# Side-chain requirements for a minibinder against a DUF3109 family protein

The binder covers a surface of strands and loops on its target, a DUF3109 family protein from Bacteroidota. Aliphatic side chains from the target's amino terminus lie beside aromatic rings from later in the chain, and acidic residues border the patch.

Target sequence: MILVGNAVISDDIKEQFFVCDLEKCKGACCVEGDAGAPLEDEETQIIEEIYPIVKDYITQEGRDAVERQGTWVIDKDGDKGTPTIGDNRECAYALYDEKGILKCGIEQAYLDGKIAYKKPISCHLYPIRVKKYDDFEALNYDRWDICSAACVLGSKLGVPIYKFLKDALIRKFGEDWYAELVEEIEGGESKEEIKIG

Starting minibinder, 84 residues: HPPTLDELFDQLEALMRKFGVTNEIVIQDFRDFRAAGRGTRADFRRRQKRLIRDLSTRTSLSADQIIDLNKVIMRAQKRYLANQ

Predicted starting complex, target first:
């Protein structure tokens, strides 16, 4: 583990490789989760405001789920999140493309230039999981079997998780924080290279 | 009564012993951290960063165990800054 700002970061984030491979996983992370996407407090109002646009991007089952539950929910643990379609754990904001690949309807509206919000920060950061404590945050790597192909592709391309998720990490923690993260990871590698050389 | 900085370092040491920390570099990091006494927020953070890094690289502690140690360190930071 390393400390960057008030975040304690698992060495897996430094050491593991990950690039999302939608052709193999078909967006399974949006379906195979235990609940909808976790939301930060400020994200609940944003989701309410964008829903009139996003509703045209999601399935009828998703719209029905939102209408029954609201645009966001409090789960049984008291945490804020997106609603799901029944008990199947599918996020209400899921969208299928013409190839049957699962995507985020919120992100699609963003890519079309309809809204300024890309997707829930928790979805943007995946497979990094952020746990909030009273005075700090812990960043861990969530190793799911459904995303094993992403680990293979990441290793093949030589892309570590912290580089793949640069934009998400900057969105959550800021550019100065990300620069410090990179210095902690790559500065240590420079010290080890000196020993070799 | 909220614990003193010294009591929080006692709690940190006790938890390190409970987790079986025996590595002498890590133990010295803790002693140096405790002995530093007063300083800036940056001084505290630099010593915390060193201790967390050496706990991770020089011991077999799990991520959860290091997080539990950091909970105590963050309480110590609050007390350290309040004593300024």
């Amino acid at each position: 583990m390393i400390l960057v700002g008030n975040a304690v970061i698992s060495d897996d984030i430094k050491e593991q490789f990950f690039v999302c491979d939608l052709e193999k996983c078909k967006g399974a992370c949006c379906v195979e989760g235990d609940a909808g996407a976790p939301l930060e407090d400020e994200e609940t109002q944003i989701i309410e405001e964008i829903y009139p646009i996003v509703k045209d991007y999601i399935t009828q089952e998703g719209r029905d789920a939102v209408e029954r539950q609201g645009t966001w929910v409090i789960d049984k643990d008291g945490d804020k999140g997106t609603p799901t379609i029944g008990d199947n754990r599918e996020c209400a904001y899921a969208l299928y493309d013409e190839k049957g690949i699962l995507k985020c309807g919120i992100e699609q509206a963003y890519l079309d230039g309809k809204i300024a919000y890309k997707k829930p920060i928790s979805c943007h950061l995946y497979p990094i999981r952020v746990k909030k404590y009273d005075d700090f945050e812990a960043l861990n790597y969530d190793r799911w079997d459904i995303c094993s192909a992403a680990c293979v592709l990441g290793s093949k391309l030589g892309v570590p998780i912290y580089k793949f998720l640069k934009d998400a990490l900057i969105r959550k923690f800021g550019e100065d924080w990300y620069a410090e993260l990179v210095e902690e990871i790559e500065g240590g590698e420079s010290k080890e290279e000196i020993k070799i050389g | 009564h909220p614990p003193t900085l010294d009591e929080l370092f006692d709690q940190l040491e006790a938890l390190m012993r409970k987790f079986g920390v025996t590595n002498e570099i890590v133990i010295q990091d803790f002693r140096d951290f405790r002995a530093a006494g007063r300083g800036t927020r940056a001084d505290f953070r630099r010593r915390q960063k060193r201790l967390i890094r050496d706990l991770s690289t020089r011991t077999s502690l799990s991520a959860d165990q290091i997080i539990d140690l950091n909970k105590v360190i963050m309480r110590a930071q609050k007390r350290y800054l309040a004593n300024q």

Binder helix 3 lies against target M1, I2, L3 and G5 and forms salt bridges with target D11, E180 and E184. Helix 4 also meets target M1 and covers target V8, Y133, D135 and F136. Nothing here has been measured, as both the structures and the effects on binding are computed predictions. Each variant is built on, and compared with, the best design so far, called the baseline. Residues belong to the binder unless marked as the target's.

## Helix 4 at target M1, and the charged residues of helix 3

The prediction for I66N is that it greatly weakens binding. In the baseline, I66 on helix 4 rests against target M1, pairing two hydrophobic side chains. The variant cannot be placed reliably on the target, so the cause can only be inferred: a polar amide may remove support that this particular baseline needs.

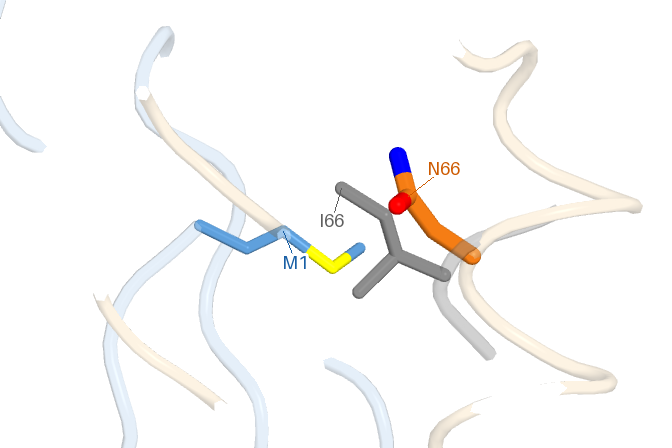
I66N beside target M1, overlaid on the baseline pose, with the old side chain in gray, the new one in orange and the target in blue. Only one of the repeated predictions is pictured each time, with dashes for its possible hydrogen bonds; the text follows the consensus of the predictions, so the two can differ.

Made together in the baseline, the I66N+R75A swaps impair predicted binding. The isoleucine at target M1 is again replaced, while R75, further along helix 4, has no lasting contact to lose. The decline is milder than with I66N alone, but the model offers no dependable arrangement to show why.

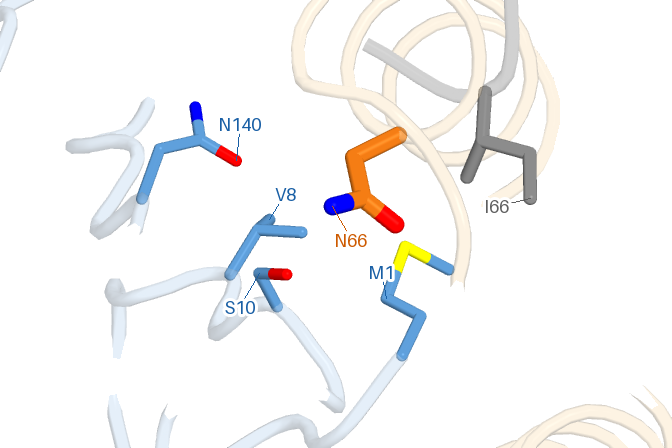
I66N with target M1, V8, S10 and N140.

The R45S variant should bind about as well as the baseline. R45 on helix 3 lies against target G5 and pairs with target E180, whereas the short serine only grazes target L3. That salt bridge therefore seems dispensable in the starting design, which remains the baseline.

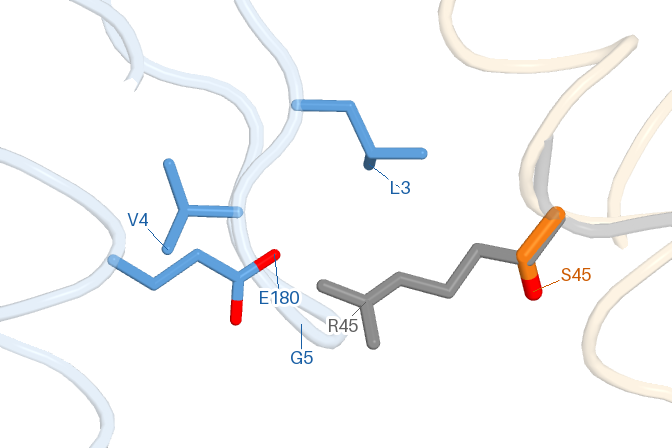
R45S with target L3, V4, G5 and E180.

Introducing K49H+I66E brings a steep decline in predicted binding. K49 on helix 3 lays its chain against target L3 and offers its charge to target E184. Histidine is shorter and mostly neutral, and glutamate at 66 would put a charge beside target M1. Either could be responsible, and no clear binding mode emerges.

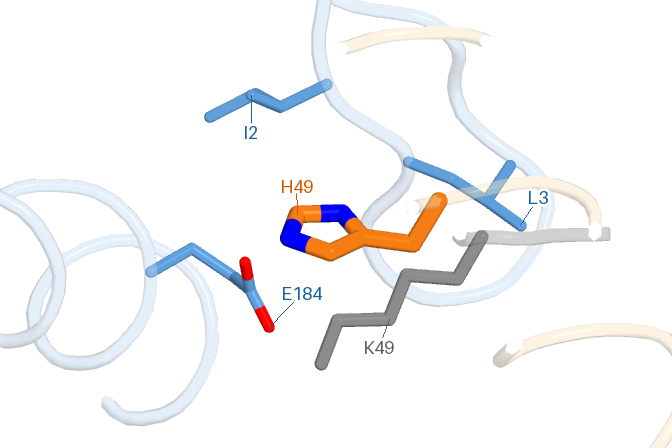
K49H overlaid on the baseline pose, with target I2, L3 and E184.

For K49I, predicted affinity falls sharply. Isoleucine could in principle cover target L3, but it cannot replace the salt bridge to target E184. Although the variant's placement is uncertain, the result suggests that lysine's reach and charge matter more here than hydrophobicity alone.

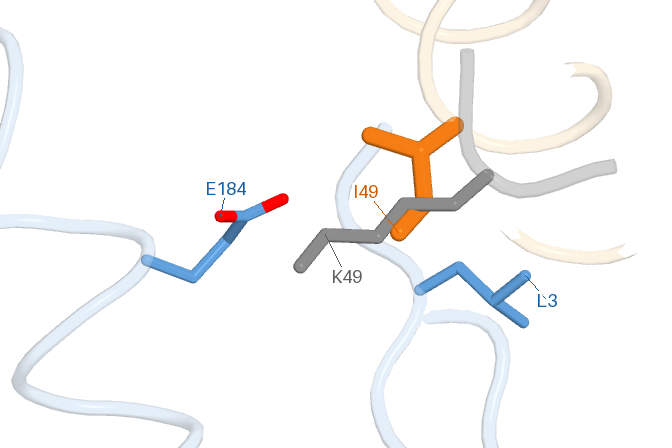
K49I with target L3 and E184.

The binder bearing R53W is expected to engage the target far less tightly than the baseline. R53 on helix 3 contacts target I2 and pairs with target D11, though it also lies near the like charge of target K14. Tryptophan would relieve that repulsion, yet the variant finds no settled position. The lost ion pair or the bulky ring may outweigh any relief.

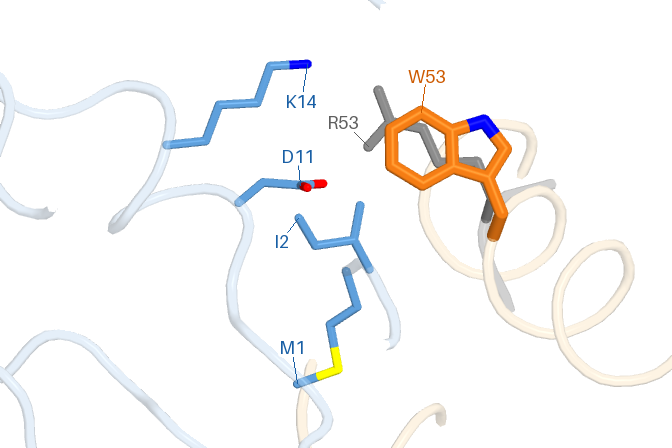
R53W overlaid on the baseline pose, with target M1, I2, D11 and K14.

## Helix 3 and the target's amino-terminal strand

The prediction for R41Y is that it greatly strengthens binding. R41 on helix 3 only brushes target N6, and the tyrosine has no persistent partner, so direct contacts do not explain the gain.

R41Y is carried forward, and the modelled interface differs in this new baseline. R45 now lies over target L3 and G5 and hydrogen-bonds to the latter's backbone, while I52 reaches target L3 as well as target M1. R53 no longer pairs with target D11 and just skims target M1.

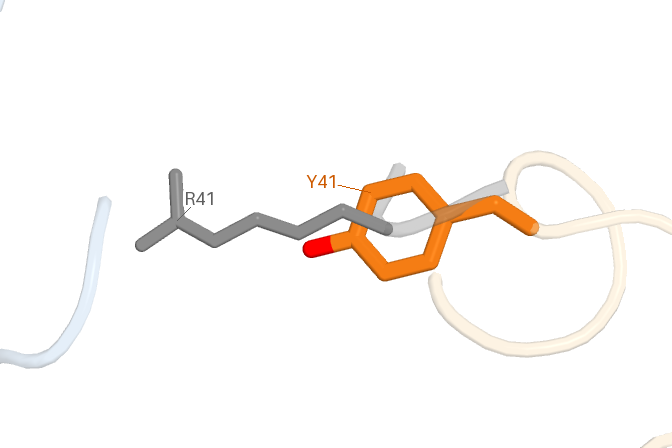
R41Y, with the earlier binder overlaid on the variant's pose and no target residue near enough to draw.

Placed in this baseline, R45L+I52W severely impairs predicted binding. A leucine side chain cannot donate the hydrogen bond to target G5, and tryptophan may be too large for the space I52 fills on helix 3, against target M1 and L3. With no trustworthy model of the complex and two swaps at once, neither can be singled out.

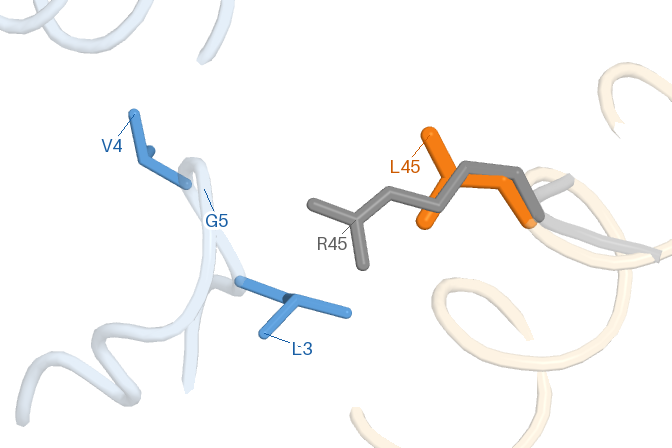
R45L overlaid on the baseline pose, with target L3, V4 and G5.

The Q11E+R45H variant should bind much less tightly than the baseline. H45 keeps the contact with target L3 but gives up target G5 and its backbone hydrogen bond. Elsewhere, K49 loses a salt bridge to target E180, and Q77 on helix 4 loses a hydrogen bond to target N6. Position 11 on helix 1 makes no regular contact in either form, so R45H is the likelier cause, although added negative charge could also be unfavorable against an acidic target surface.

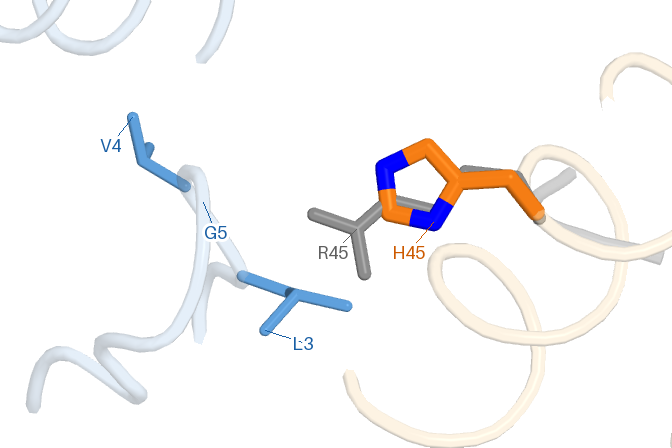
R45H with target L3, V4 and G5.

Introducing R53W+N70E produces a large drop in predicted binding and leaves the binder's position unresolved. R53 has little contact to lose in this baseline, but a rigid indole might still crowd its surroundings. N70 on helix 4 sits against target F136, where a glutamate would probably shed water without gaining a charged partner. The two effects cannot be separated.

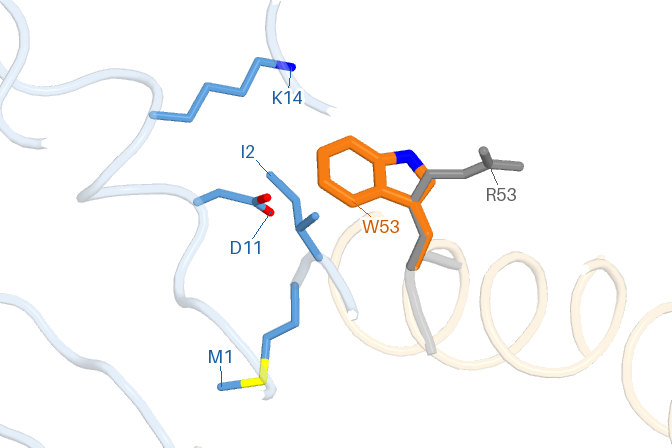
R53W overlaid on the baseline pose, with target M1, I2, D11 and K14.

For I52Y, computed affinity falls far below the baseline's. Tyrosine retains the contacts with target M1 and L3 and adds target V8, and S56 on helix 3 gains a hydrogen bond to target D11. However, M74 on helix 4 comes away from target L3. The ring plausibly disturbs how the two helices share this patch, so added contacts need not mean a better fit.

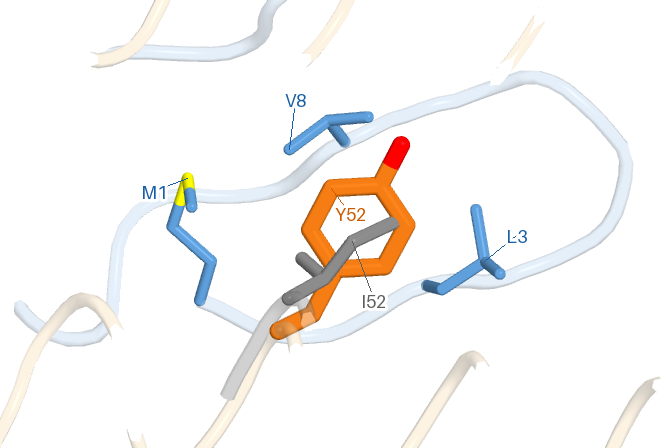
I52Y with target M1, L3 and V8.

## Helix 4 between target M1 and the aromatic strand

The binder bearing A63Y+R75A is predicted to engage the target more tightly, and it becomes the baseline. A63 on helix 4 has no stable contact, whereas tyrosine reaches target M1 and N140. S56 also gains the hydrogen bond to target D11. Position 75 stays at the fringe of target D135 as either arginine or alanine. An aromatic ring is a good partner for methionine, which makes Y63 the more obvious explanation, but R75A may contribute.

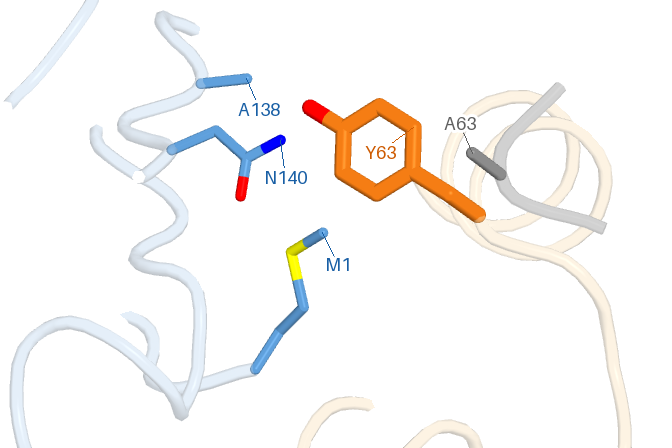
A63Y with target M1, A138 and N140.

On this baseline, the prediction for I66N is that binding stays about the same. Asparagine lies against target M1 as isoleucine does, although S56 loses its bond to target D11. The same swap is very costly in the starting design, so the intervening changes appear to reduce reliance on I66, perhaps because Y63 also covers target M1. The baseline keeps its isoleucine.

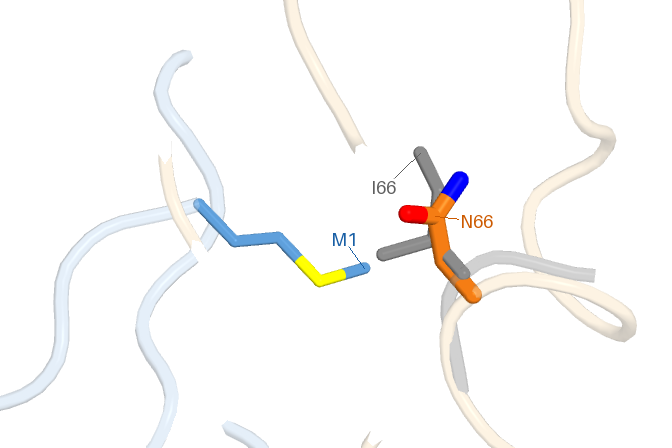
I66N with target M1.

Made in the baseline, the N70I swap does not appreciably alter predicted binding. Isoleucine preserves the contact with target F136 and extends to target V8. Meanwhile, Y63 gains a hydrogen bond to target N140 and S56 loses its own to target D11. These changes may offset one another, and the swap is not carried forward.

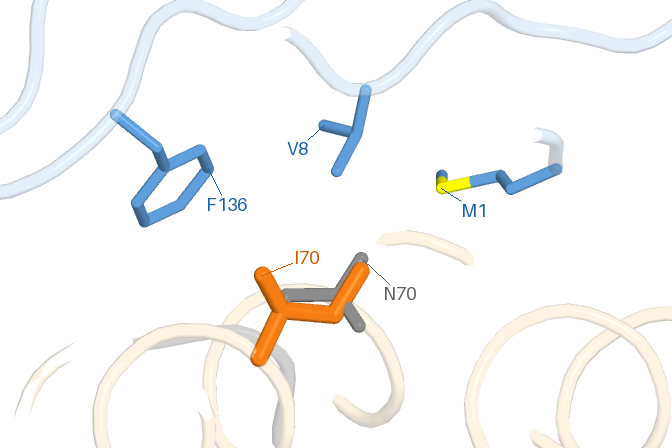
N70I with target M1, V8 and F136.

## Both helices across the hydrophobic patch

The R45L+I67E variant should bind far less tightly than the baseline. I67 on helix 4 presses against the rings of target Y133 and F136, while glutamate makes only glancing contact with target Y133, A138 and N140. L45 loses target G5 and scarcely reaches target L3, and both M74 and Q77 let go of target N6. A carboxylate is probably a poor match for the aromatic surface, but either swap could drive the loss.

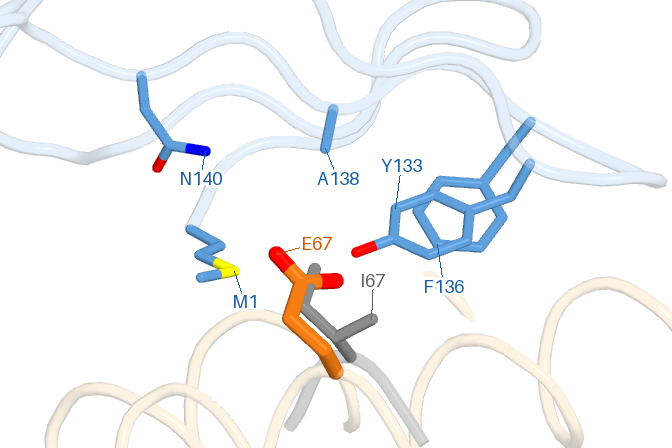
I67E with target M1, Y133, F136, A138 and N140.

Introducing I52L+S56H leads to a large decline in modelled binding. Leucine meets target V8 in place of target M1 and L3. S56 hydrogen-bonds to both target D11 and the backbone of target M1, and the larger histidine makes neither bond. M74 also leaves target L3, and Q77 loses its bond to target N6. Shape at 52 and small size at 56 may both matter, though this pair does not distinguish them.

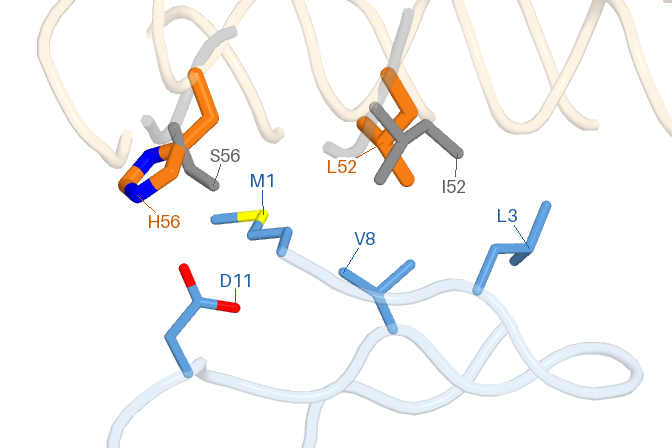
I52L+S56H with target M1, L3, V8 and D11.

For R45M+R53M, predicted affinity falls relative to the baseline. M53 touches target M1 lightly, much as arginine does, and drops a marginal contact with target E184. M45 loses the hydrogen bond to target G5 and most of the contact with target L3, and Q77 again loses its bond to target N6. Methionine is long and flexible but lacks arginine's charge and hydrogen-bond donors. The contacts point toward position 45 without isolating it.

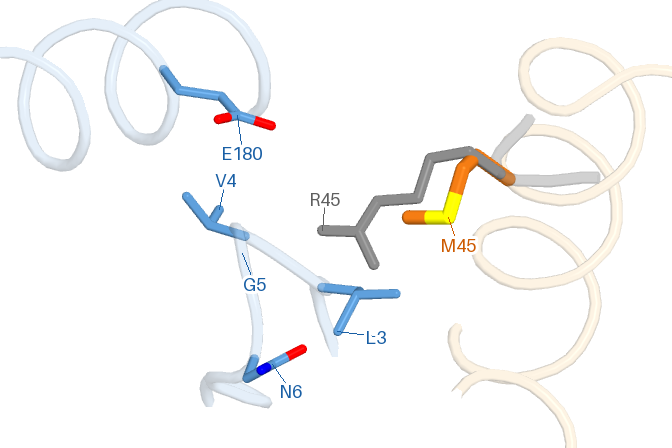
R45M with target L3, V4, G5, N6 and E180.

## The interface as a whole

The best design is R41Y+A63Y+R75A. It is predicted to bind far better than the starting design, and its interface is modelled with confidence.

Final sequence: HPPTLDELFDQLEALMRKFGVTNEIVIQDFRDFRAAGRGTYADFRRRQKRLIRDLSTRTSLSYDQIIDLNKVIMAAQKRYLANQ

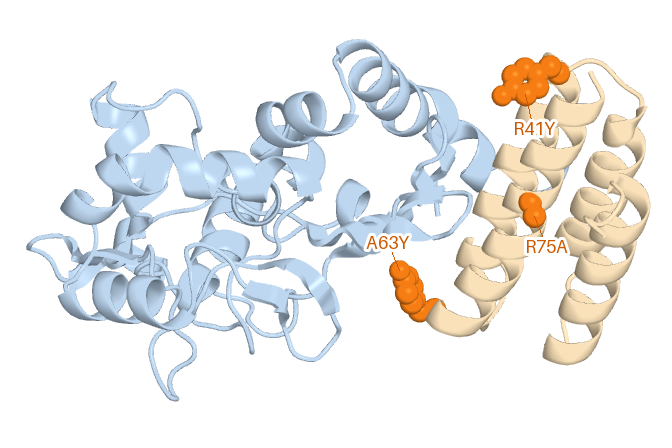
The whole complex, with the target in pale blue, the binder in pale orange and the side chains of R41Y+A63Y+R75A as orange spheres.

The predictions favor a closely fitted hydrophobic center. I52, Y63 and I66 surround target M1, while Q48, I52 and M74 cover target L3, and I67 and K71 lie on target Y133 and F136. Isoleucine is the best of the residues tried at 52. Tyrosine is favored at 63 together with alanine at 75, and also at 41, for reasons the contacts do not reveal. With these in place, either 66 or 70 can be isoleucine or asparagine.

Around that center, the models favor polar side chains of the right reach: lysine at 49 for target E180 and E184, a small serine at 56 for the backbone of target M1 and, once Y41 is present, probably arginine at 45 for the backbone of target G5. Q77 and K78 bond to target N6 and D135, respectively, though neither is varied. The predictions argue against aromatic bulk at 52, tryptophan at 53 and loss of the lysine at 49. On the weaker evidence of paired swaps, they also disfavor histidine at 56 and glutamate at 66, 67 or 70, where helix 4 faces the target's nonpolar surface.